# A nanobody against a CopG-family ribbon-helix-helix protein

A surface that mixes hydrocarbon with charge poses a double problem: a partner must cover the nonpolar side chains without stranding the charged ones away from water. The site studied here, on a CopG-family ribbon-helix-helix protein from the Rhizobium/Agrobacterium group, is such a surface, and it is largely helical. The binder is a 114-residue nanobody with three recognition loops, CDR1 to CDR3.

Target sequence: MTIELDITPDLAARIDALAARAGVSRSRIIQDALEQGHSIAWQEHFIGKVKAAIEAADRGDFASEAEIDRVLNKYRPG

Starting nanobody: QVQLVESGGGLVQVGGSLRLSCVVSGSSAFALHMGWYRQAPGKRREMVADILFTGSTNYAGSVKGRFTISRDNAKKTSYLQMNNVKPEDTGVYYCRLSGRSDYWGQGTQVTVSS

Backbone model:
């Protein structure tokens, strides 16, 4: 089912940026916000932490793998 | 090089269970989004389940309540637990890593028999 939303250009751009960074649809970002209560601002902040942890892990920083796991497990639905 | 390798496919009886695994090598980028897709003969590839960087999960209506997606970040592995399988679950199952680039595994066959 499809619904139509009338939102500000700024909010639309933020949703599009999140979708691009995560490699998912706009709908998946909105679904997470609506179903899980993860506001767009919260998602923007959190994806930044995830990406930083990924970059540190790719550099071979041992704390990064534990940090990735800790960050993701903190918010994983139970 | 980023590689995704699926395993755990095979023959399973109707009503049975099977667990698929997808091991990611060459990147920690799996933490942004991991998805499982399937393709039955003569049909388009369809999403089965995914897990987003926020930890939230999503499922196709046809598998909700029967399948569970999870991941183990220490092992860089995603799992698809398939319970109470049905004949319509037969197909090739692919894992997908998305983000900056879009990566797919080679696929693992699941065949549900009566």
């Amino acid at each position: 089912m499809t619904i139509e939303l009338d939102i500000t250009p700024d909010l639309a751009a933020r949703i599009d940026a999140l979708a691009a960074r995560a490699g998912v649809s706009r709908s998946r970002i909105i679904q997470d916000a609506l179903e899980q209560g993860h506001s767009i601002a919260w998602q923007e902040h959190f994806i930044g932490k995830v990406k930083a942890a990924i970059e540190a892990a790719d550099r071979g920083d041992f704390a990064s793998e534990a940090e990735i796991d800790r960050v993701l497990n903190k918010y994983r639905p139970g | 090089q980023v590689q995704l390798v699926e395993s755990g496919g095979g023959l399973v009886q109707v009503g049975g269970s099977l667990r698929l695994s997808c091991v990611v090598s060459g990147s920690s980028a799996f933490a942004l989004h991991m998805g499982w897709y399937r393709q039955a003969p003569g049909k388009r590839r369809e999403m089965v389940a995914d897990i987003l960087f926020t930890g939230s999960t999503n499922y196709a209506g046809s598998v909700k309540g029967r399948f569970t997606i999870s991941r183990d970040n220490a092992k860089k592995t995603s799992y698809l637990q398939m319970n109470n399988v049905k004949p319509e679950d037969t197909g090739v199952y692919y894992c997908r890593l998305s983000g900056r680039s879009d990566y797919w595994g080679q696929g693992t066959q699941v065949t549900v028999s009566s």

All structures here are models, and all effects on binding are computed estimates that no experiment has checked. Numbering runs sequentially along each chain and follows no antibody scheme. Each mutant is made from, and compared with, the best design so far, called the baseline. Mutations are always in the binder.

1. His33Tyr replaces a CDR1 ring that rests against target Val24. Carrying it, the binder is predicted to attach about as firmly as before, and the baseline stays. Tyrosine keeps the contact, while binder Arg96 gains a hydrogen bond to the backbone of target Gly23. Either ring appears able to cover the valine.

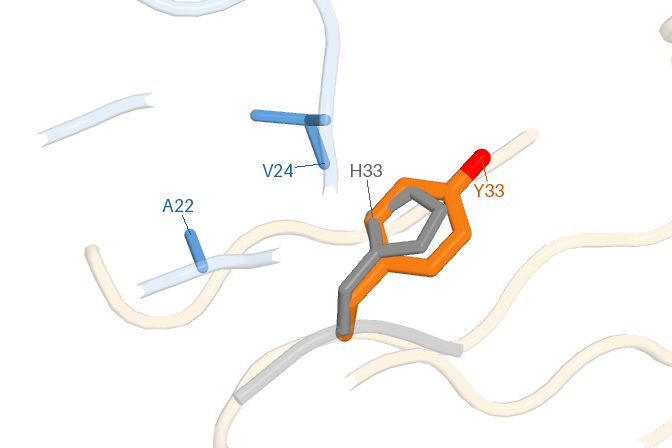
His33Tyr near target Ala22 and Val24, with the old side chain gray, the new one orange and target residues blue. Each close-up shows one of several predicted models, with close polar atoms joined by dashes; the text counts only contacts that most of the models share.

2. Ser28Glu/Phe53Asn/Gly55Leu spans two loops. In CDR1, Ser28 touches target Ile54 and bonds through its backbone to Asp58. In CDR2, Phe53 lies against target Ala22, Gln43, Phe46 and Ile47, while Gly55 has no lasting partner. By the model's reckoning, this mutant is a far weaker binder, with no reliable docking arrangement. Putting an amide among mostly nonpolar neighbors is a plausible cause, although the three effects cannot be separated.

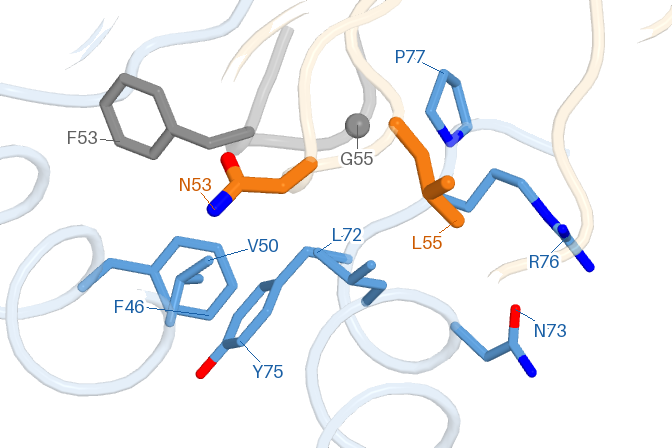
Phe53Asn and Gly55Leu superposed on the baseline pose, with target residues including Phe46, Val50 and Leu72.

3. Phe53Pro changes only the ring lying against target Ala22, Gln43, Phe46 and Ile47. The computed effect on binding is strongly unfavorable, and no dependable complex emerges. Proline offers much less surface and restricts the backbone, so it may both vacate the patch and distort CDR2.

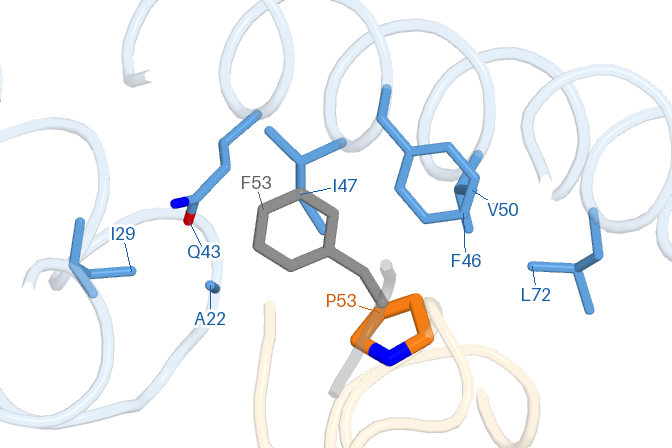
Phe53Pro among target residues including Ala22, Gln43, Phe46 and Ile47.

4. Phe53Met puts a flexible, nonpolar chain in place of the same ring. Binding is expected to fall far below the baseline, and the binder's placement is again uncertain. Hydrophobicity alone seems insufficient: the patch probably needs the broad, rigid face of phenylalanine.

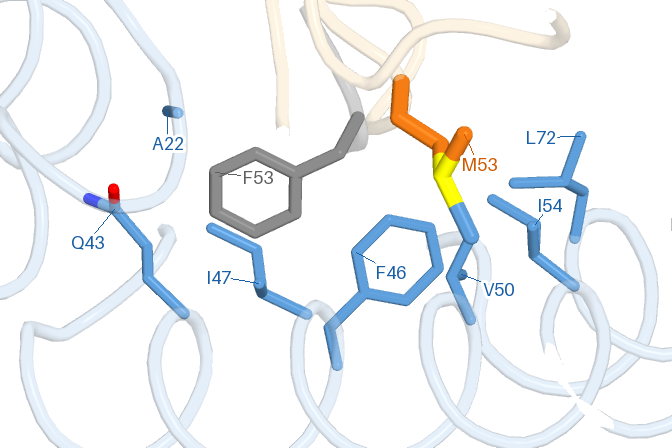
Phe53Met with target residues including Phe46, Ile47 and Val50.

5. Thr54His/Asn58Tyr enlarges two CDR2 residues. Thr54 hydrogen-bonds to target Asp32 and nestles against His38, Trp42 and Gln43; Asn58 touches target Arg28 and bonds to Gln31. The mutant is predicted to attach much less firmly, and it finds no convincing pose. Either ring could crowd a place suited to a small polar group.

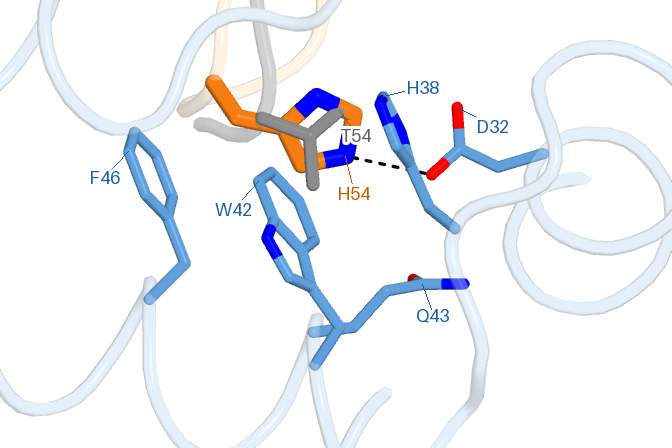
Thr54His beside target Asp32, His38, Trp42, Gln43 and Phe46.

6. Ser28Gly/Thr54Asp/Ser56Arg alters the serine beside target Ile54 and two hydrogen-bond partners of target Asp32. Ser56 also bonds to target Arg28 and touches Gln36. The model rates this a far weaker binder and cannot place it securely. Like charges may be responsible, since the new aspartate would face Asp32 and the new arginine Arg28, but neither mutation is isolated.

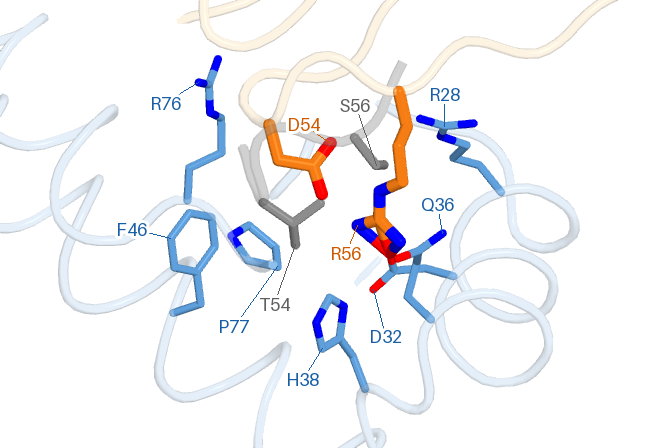
Ser56Arg and Thr54Asp with target residues including Arg28, Asp32, Gln36 and His38.

7. Ser28Trp changes only the CDR1 serine next to target Ile54 and Asp58. Its predicted effect is highly unfavorable, leaving no trustworthy pose. The bond to Asp58 uses the binder's backbone and needs no particular side chain, so the likelier difficulty is accommodating a bulky indole.

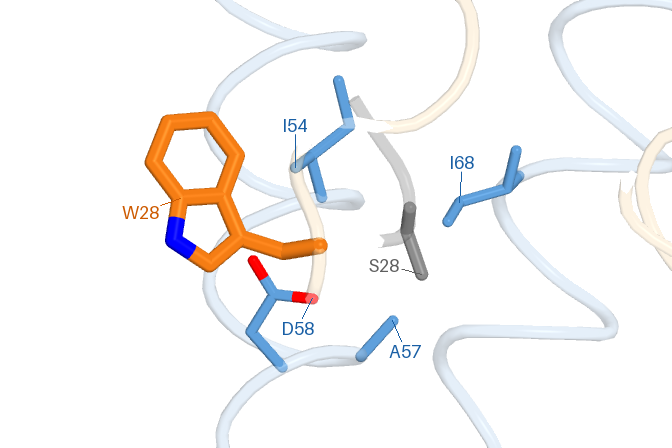
Ser28Trp superposed on the baseline pose, near target Ile54, Ala57, Asp58 and Ile68.

8. Ala29Phe enlarges a CDR1 residue that only grazes target Ile54. Binding is expected to increase, and the mutant becomes the baseline. Phe29 itself makes no persistent contact. Instead, binder Phe30 settles against target Ile54, Ile68 and Leu72, while binder Ser28 and Ala31 leave Ile54. The benefit is probably indirect, arising from a rearranged loop that presents a different residue to the nonpolar surface.

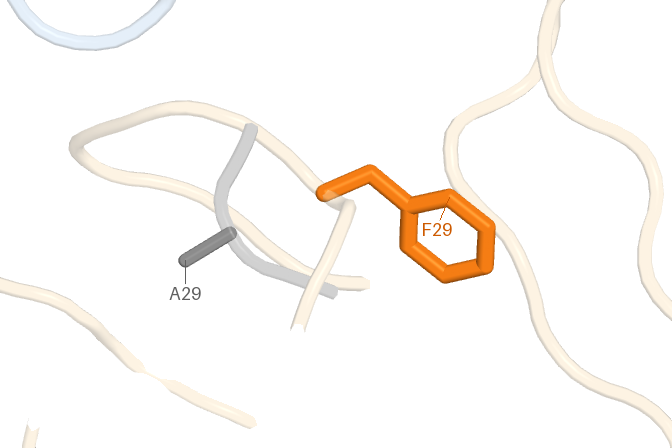
Ala29Phe, with the earlier binder superposed on the mutant's pose and no target residue near enough to draw.

9. Ala31Arg/Ser98Ala/Gly99Trp changes CDR1 and CDR3. Ala31 skims target Ile54, Ser98 bonds to the backbone of target Ala22, and Gly99 brushes target Arg21 and Ala22. The binder is predicted to attach more firmly, and all three mutations are carried forward.

Arg31 lies along target Ile54 and Ile68, forms salt bridges with Glu65 and Asp69, and bonds to the Glu65 backbone. Trp99 covers target Lys51, Ile54 and Glu55, whereas Ala98 makes little contact. Binder Phe30 gives up its recent partners. Arginine's carbon chain and charged tip seem well matched to isoleucines flanked by acids, though the gain belongs to the set.

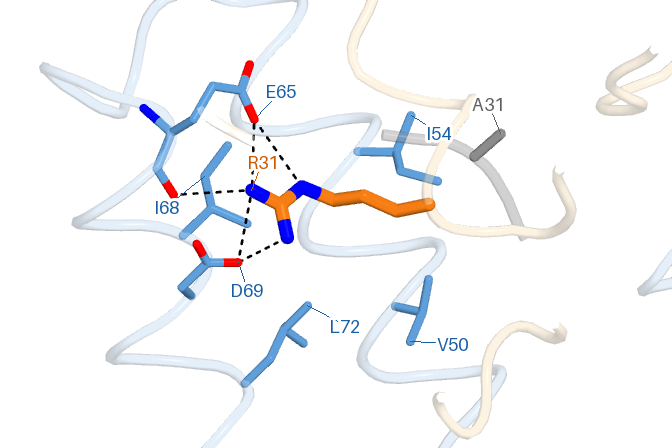
Ala31Arg with target residues including Ile54, Glu65, Ile68 and Asp69.

10. Ser56Asp introduces a charge where the serine bonds to target Arg28 and Asp32. The model judges the mutant far weaker than the baseline and yields no reliable complex. A carboxylate might pair with Arg28, but it cannot donate a hydrogen bond to Asp32 and probably repels it.

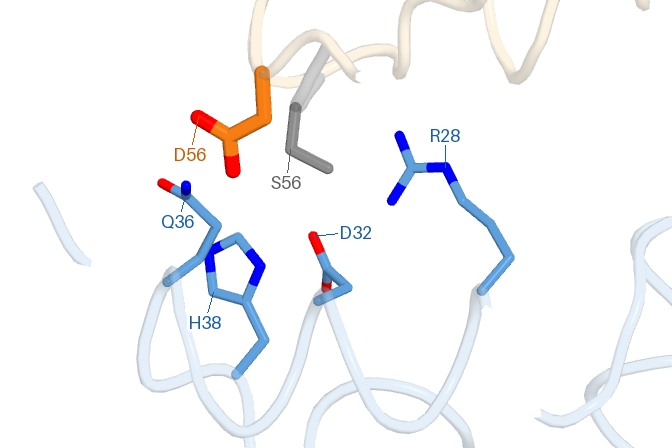
Ser56Asp superposed on the baseline pose, near target Arg28, Asp32, Gln36 and His38.

11. Arg31Ala removes the side chain that spans target Ile54 and Ile68 and pairs with Glu65 and Asp69. The computed verdict is strongly unfavorable, with no well-defined pose. This single reversal indicates that the present baseline depends on arginine, even though earlier baselines managed with alanine.

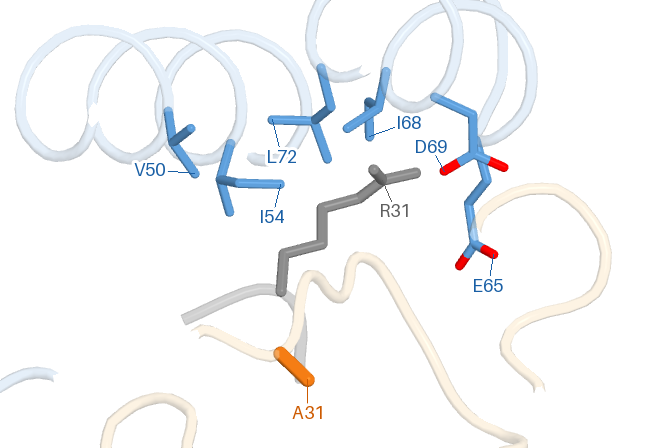
Arg31Ala with target residues including Ile54, Glu65, Ile68 and Asp69.

12. His33Tyr/Ser56Gly changes the ring on target Val24 and the serine that meets target Arg28, Asp32 and Gln36. Binding is expected to rise, and both mutations join the baseline. Tyr33 stays on Val24, and Gly56 keeps only the backbone bond to Arg28. Binder Thr54 gains a hydrogen bond to target His38, and Phe53 trades target Phe46 for Val50. Glycine may let CDR2 seat better. The earlier neutral result for His33Tyr fits that reading, but it came from a different baseline.

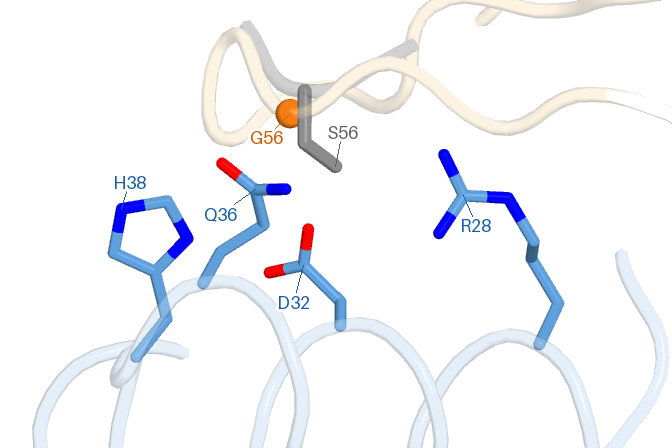
Ser56Gly beside target Arg28, Asp32, Gln36 and His38.

13. Met34Val shortens a CDR1 residue with no regular target contact. The mutant is predicted to hold about as firmly as the baseline, which is retained. Valine also stays off the interface, which probably explains the tolerance, although binder Phe53 loses target Val50 and binder Arg71 comes near the like charge of target Arg76.

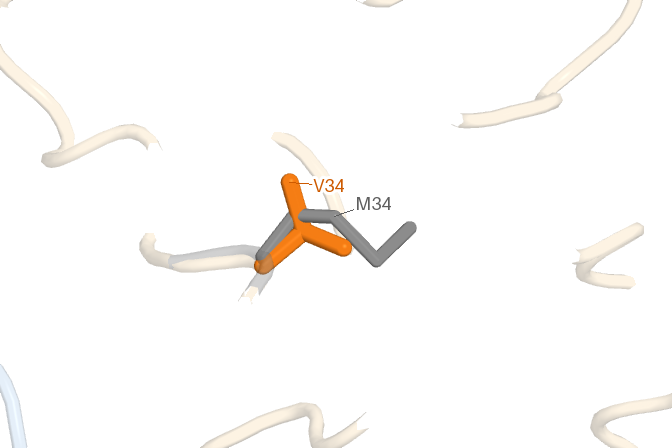
Met34Val, with no target residue close enough to be shown.

14. Leu52Phe/Gly56Ser/Asn58Asp changes three CDR2 neighbors of target Arg28. Leu52 also touches target Val24 and Asp32, and Asn58 bonds to Gln31. By the model's estimate, this is a much weaker binder. Yet Phe52 adds target Ala22 and Ile29, Ser56 recovers its hydrogen bonds, and Asp58 keeps the asparagine's partners. Binder Arg31 does lose its bond to the backbone of target Glu65, but the contacts do not readily explain so large a decline.

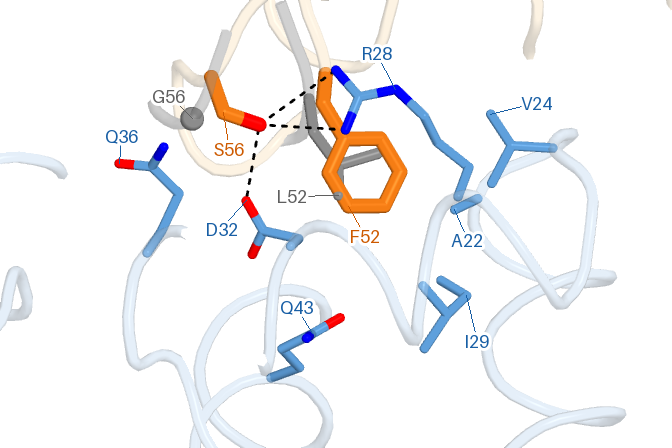
Leu52Phe and Gly56Ser with target residues including Val24, Arg28, Ile29 and Asp32.

15. Leu52Gln places an amide where leucine fits against target Val24, Arg28 and Asp32. The predicted effect is severely unfavorable, and the docking becomes uncertain. Despite its charged neighbors, this position probably needs hydrocarbon to cover the valine and the carbon chain of Arg28.

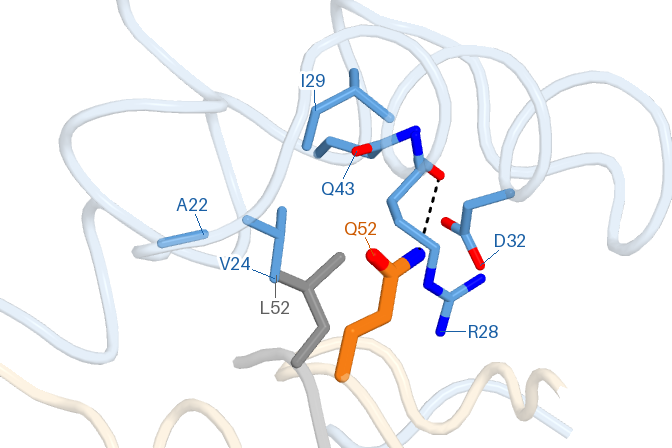
Leu52Gln among target residues including Val24, Arg28 and Asp32.

16. Arg31Tyr substitutes a neutral ring for the partner of target Ile54, Ile68, Glu65 and Asp69. Binding is expected to drop sharply. Tyr31 merely brushes target Val50 and Ile54, the salt bridges vanish, and binder Phe30 returns to target Ile54, Ile68 and Leu72. As with alanine, the loss suggests that reach and positive charge matter here, and that bulk cannot replace them.

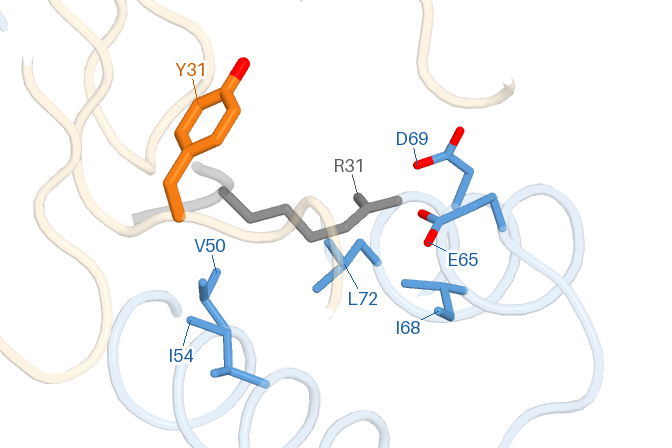
Arg31Tyr with target residues including Val50, Ile54, Glu65 and Asp69.

17. Phe53Lys/Trp99Tyr replaces two aromatic residues. Phe53 contacts target Ala22, Gln43, Ile47 and Val50, while Trp99 covers target Lys51, Ile54 and Glu55. The mutant is predicted to attach far less firmly and has no credible pose. Burying lysine's charge is a likely penalty, consistent with the other Phe53 replacements, so tyrosine at 99 cannot be judged separately.

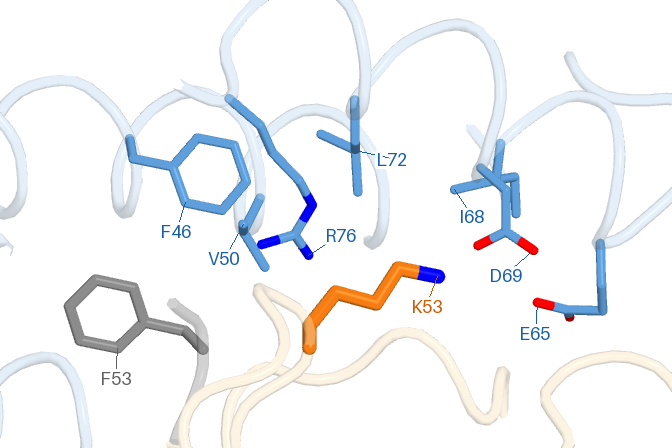
Phe53Lys superposed on the baseline pose, with target residues including Phe46, Val50 and Leu72.

18. Phe29Asn exchanges a CDR1 ring, now resting on target Ile54, for a small amide. The model makes this a stronger binder, and it becomes the baseline. Asn29 has only a glancing contact with Ile54, so the contacts do not account for the gain. Perhaps, with binder Arg31 in place, the loop no longer benefits from a partly exposed ring.

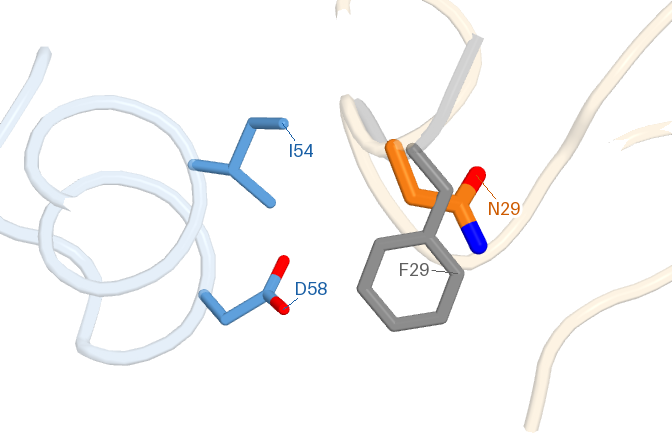
Phe29Asn near target Ile54 and Asp58.

19. Arg31Thr/Gly56Ile/Arg96Ile touches all three loops. Arg31 pairs with target Glu65 and Asp69, Gly56 bonds through its backbone to target Arg28, and Arg96 bonds to the backbone of target Gly23. The computed effect is strongly unfavorable, with no secure placement. Losing Arg31 could suffice, given the earlier single mutants, but the other mutations may contribute.

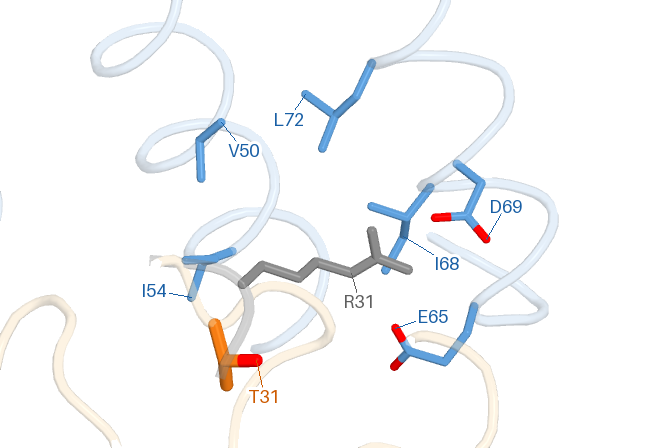
Arg31Thr superposed on the baseline pose, with target residues including Ile54, Glu65, Ile68 and Asp69.

The best design is mutant 18, which differs from the start by Ala29Asn/Ala31Arg/His33Tyr/Ser56Gly/Ser98Ala/Gly99Trp. It is predicted to bind far more strongly than the starting nanobody, and its interface is modeled with confidence.

Final nanobody: QVQLVESGGGLVQVGGSLRLSCVVSGSSNFRLYMGWYRQAPGKRREMVADILFTGGTNYAGSVKGRFTISRDNAKKTSYLQMNNVKPEDTGVYYCRLAWRSDYWGQGTQVTVSS

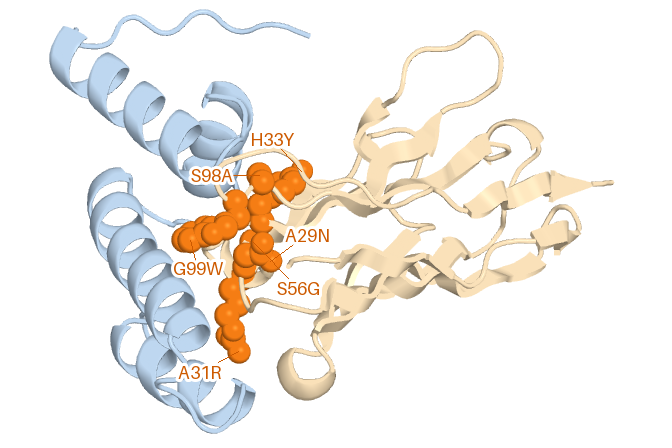
The whole final complex, with the target pale blue, the binder pale orange and side chains that differ from the start as orange spheres.

The predictions favor a binder that answers each region of this target in kind. In CDR2, they favor phenylalanine at 53 against target Ala22, Ile47 and Val50, and leucine at 52 against target Val24 and Arg28. The small, polar Thr54 bonds to target Asp32 and His38, with glycine at 56 nearby. In CDR1, they favor arginine at 31, which crosses target Ile54 and Ile68 to reach Glu65 and Asp69. In CDR3, Trp99 covers target Lys51, Ile54 and Glu55, although its contribution is never isolated.

Binder positions 33 and 34 allow some latitude, and position 29 needs no large side chain once Arg31 is present. The predictions disfavor replacing Phe53 or Arg31, an amide at 52, a carboxylate at 56 and an indole at 28. They also caution against judging a design by added contacts alone, since a side chain can touch more of this target while the binder as a whole is expected to hold less well.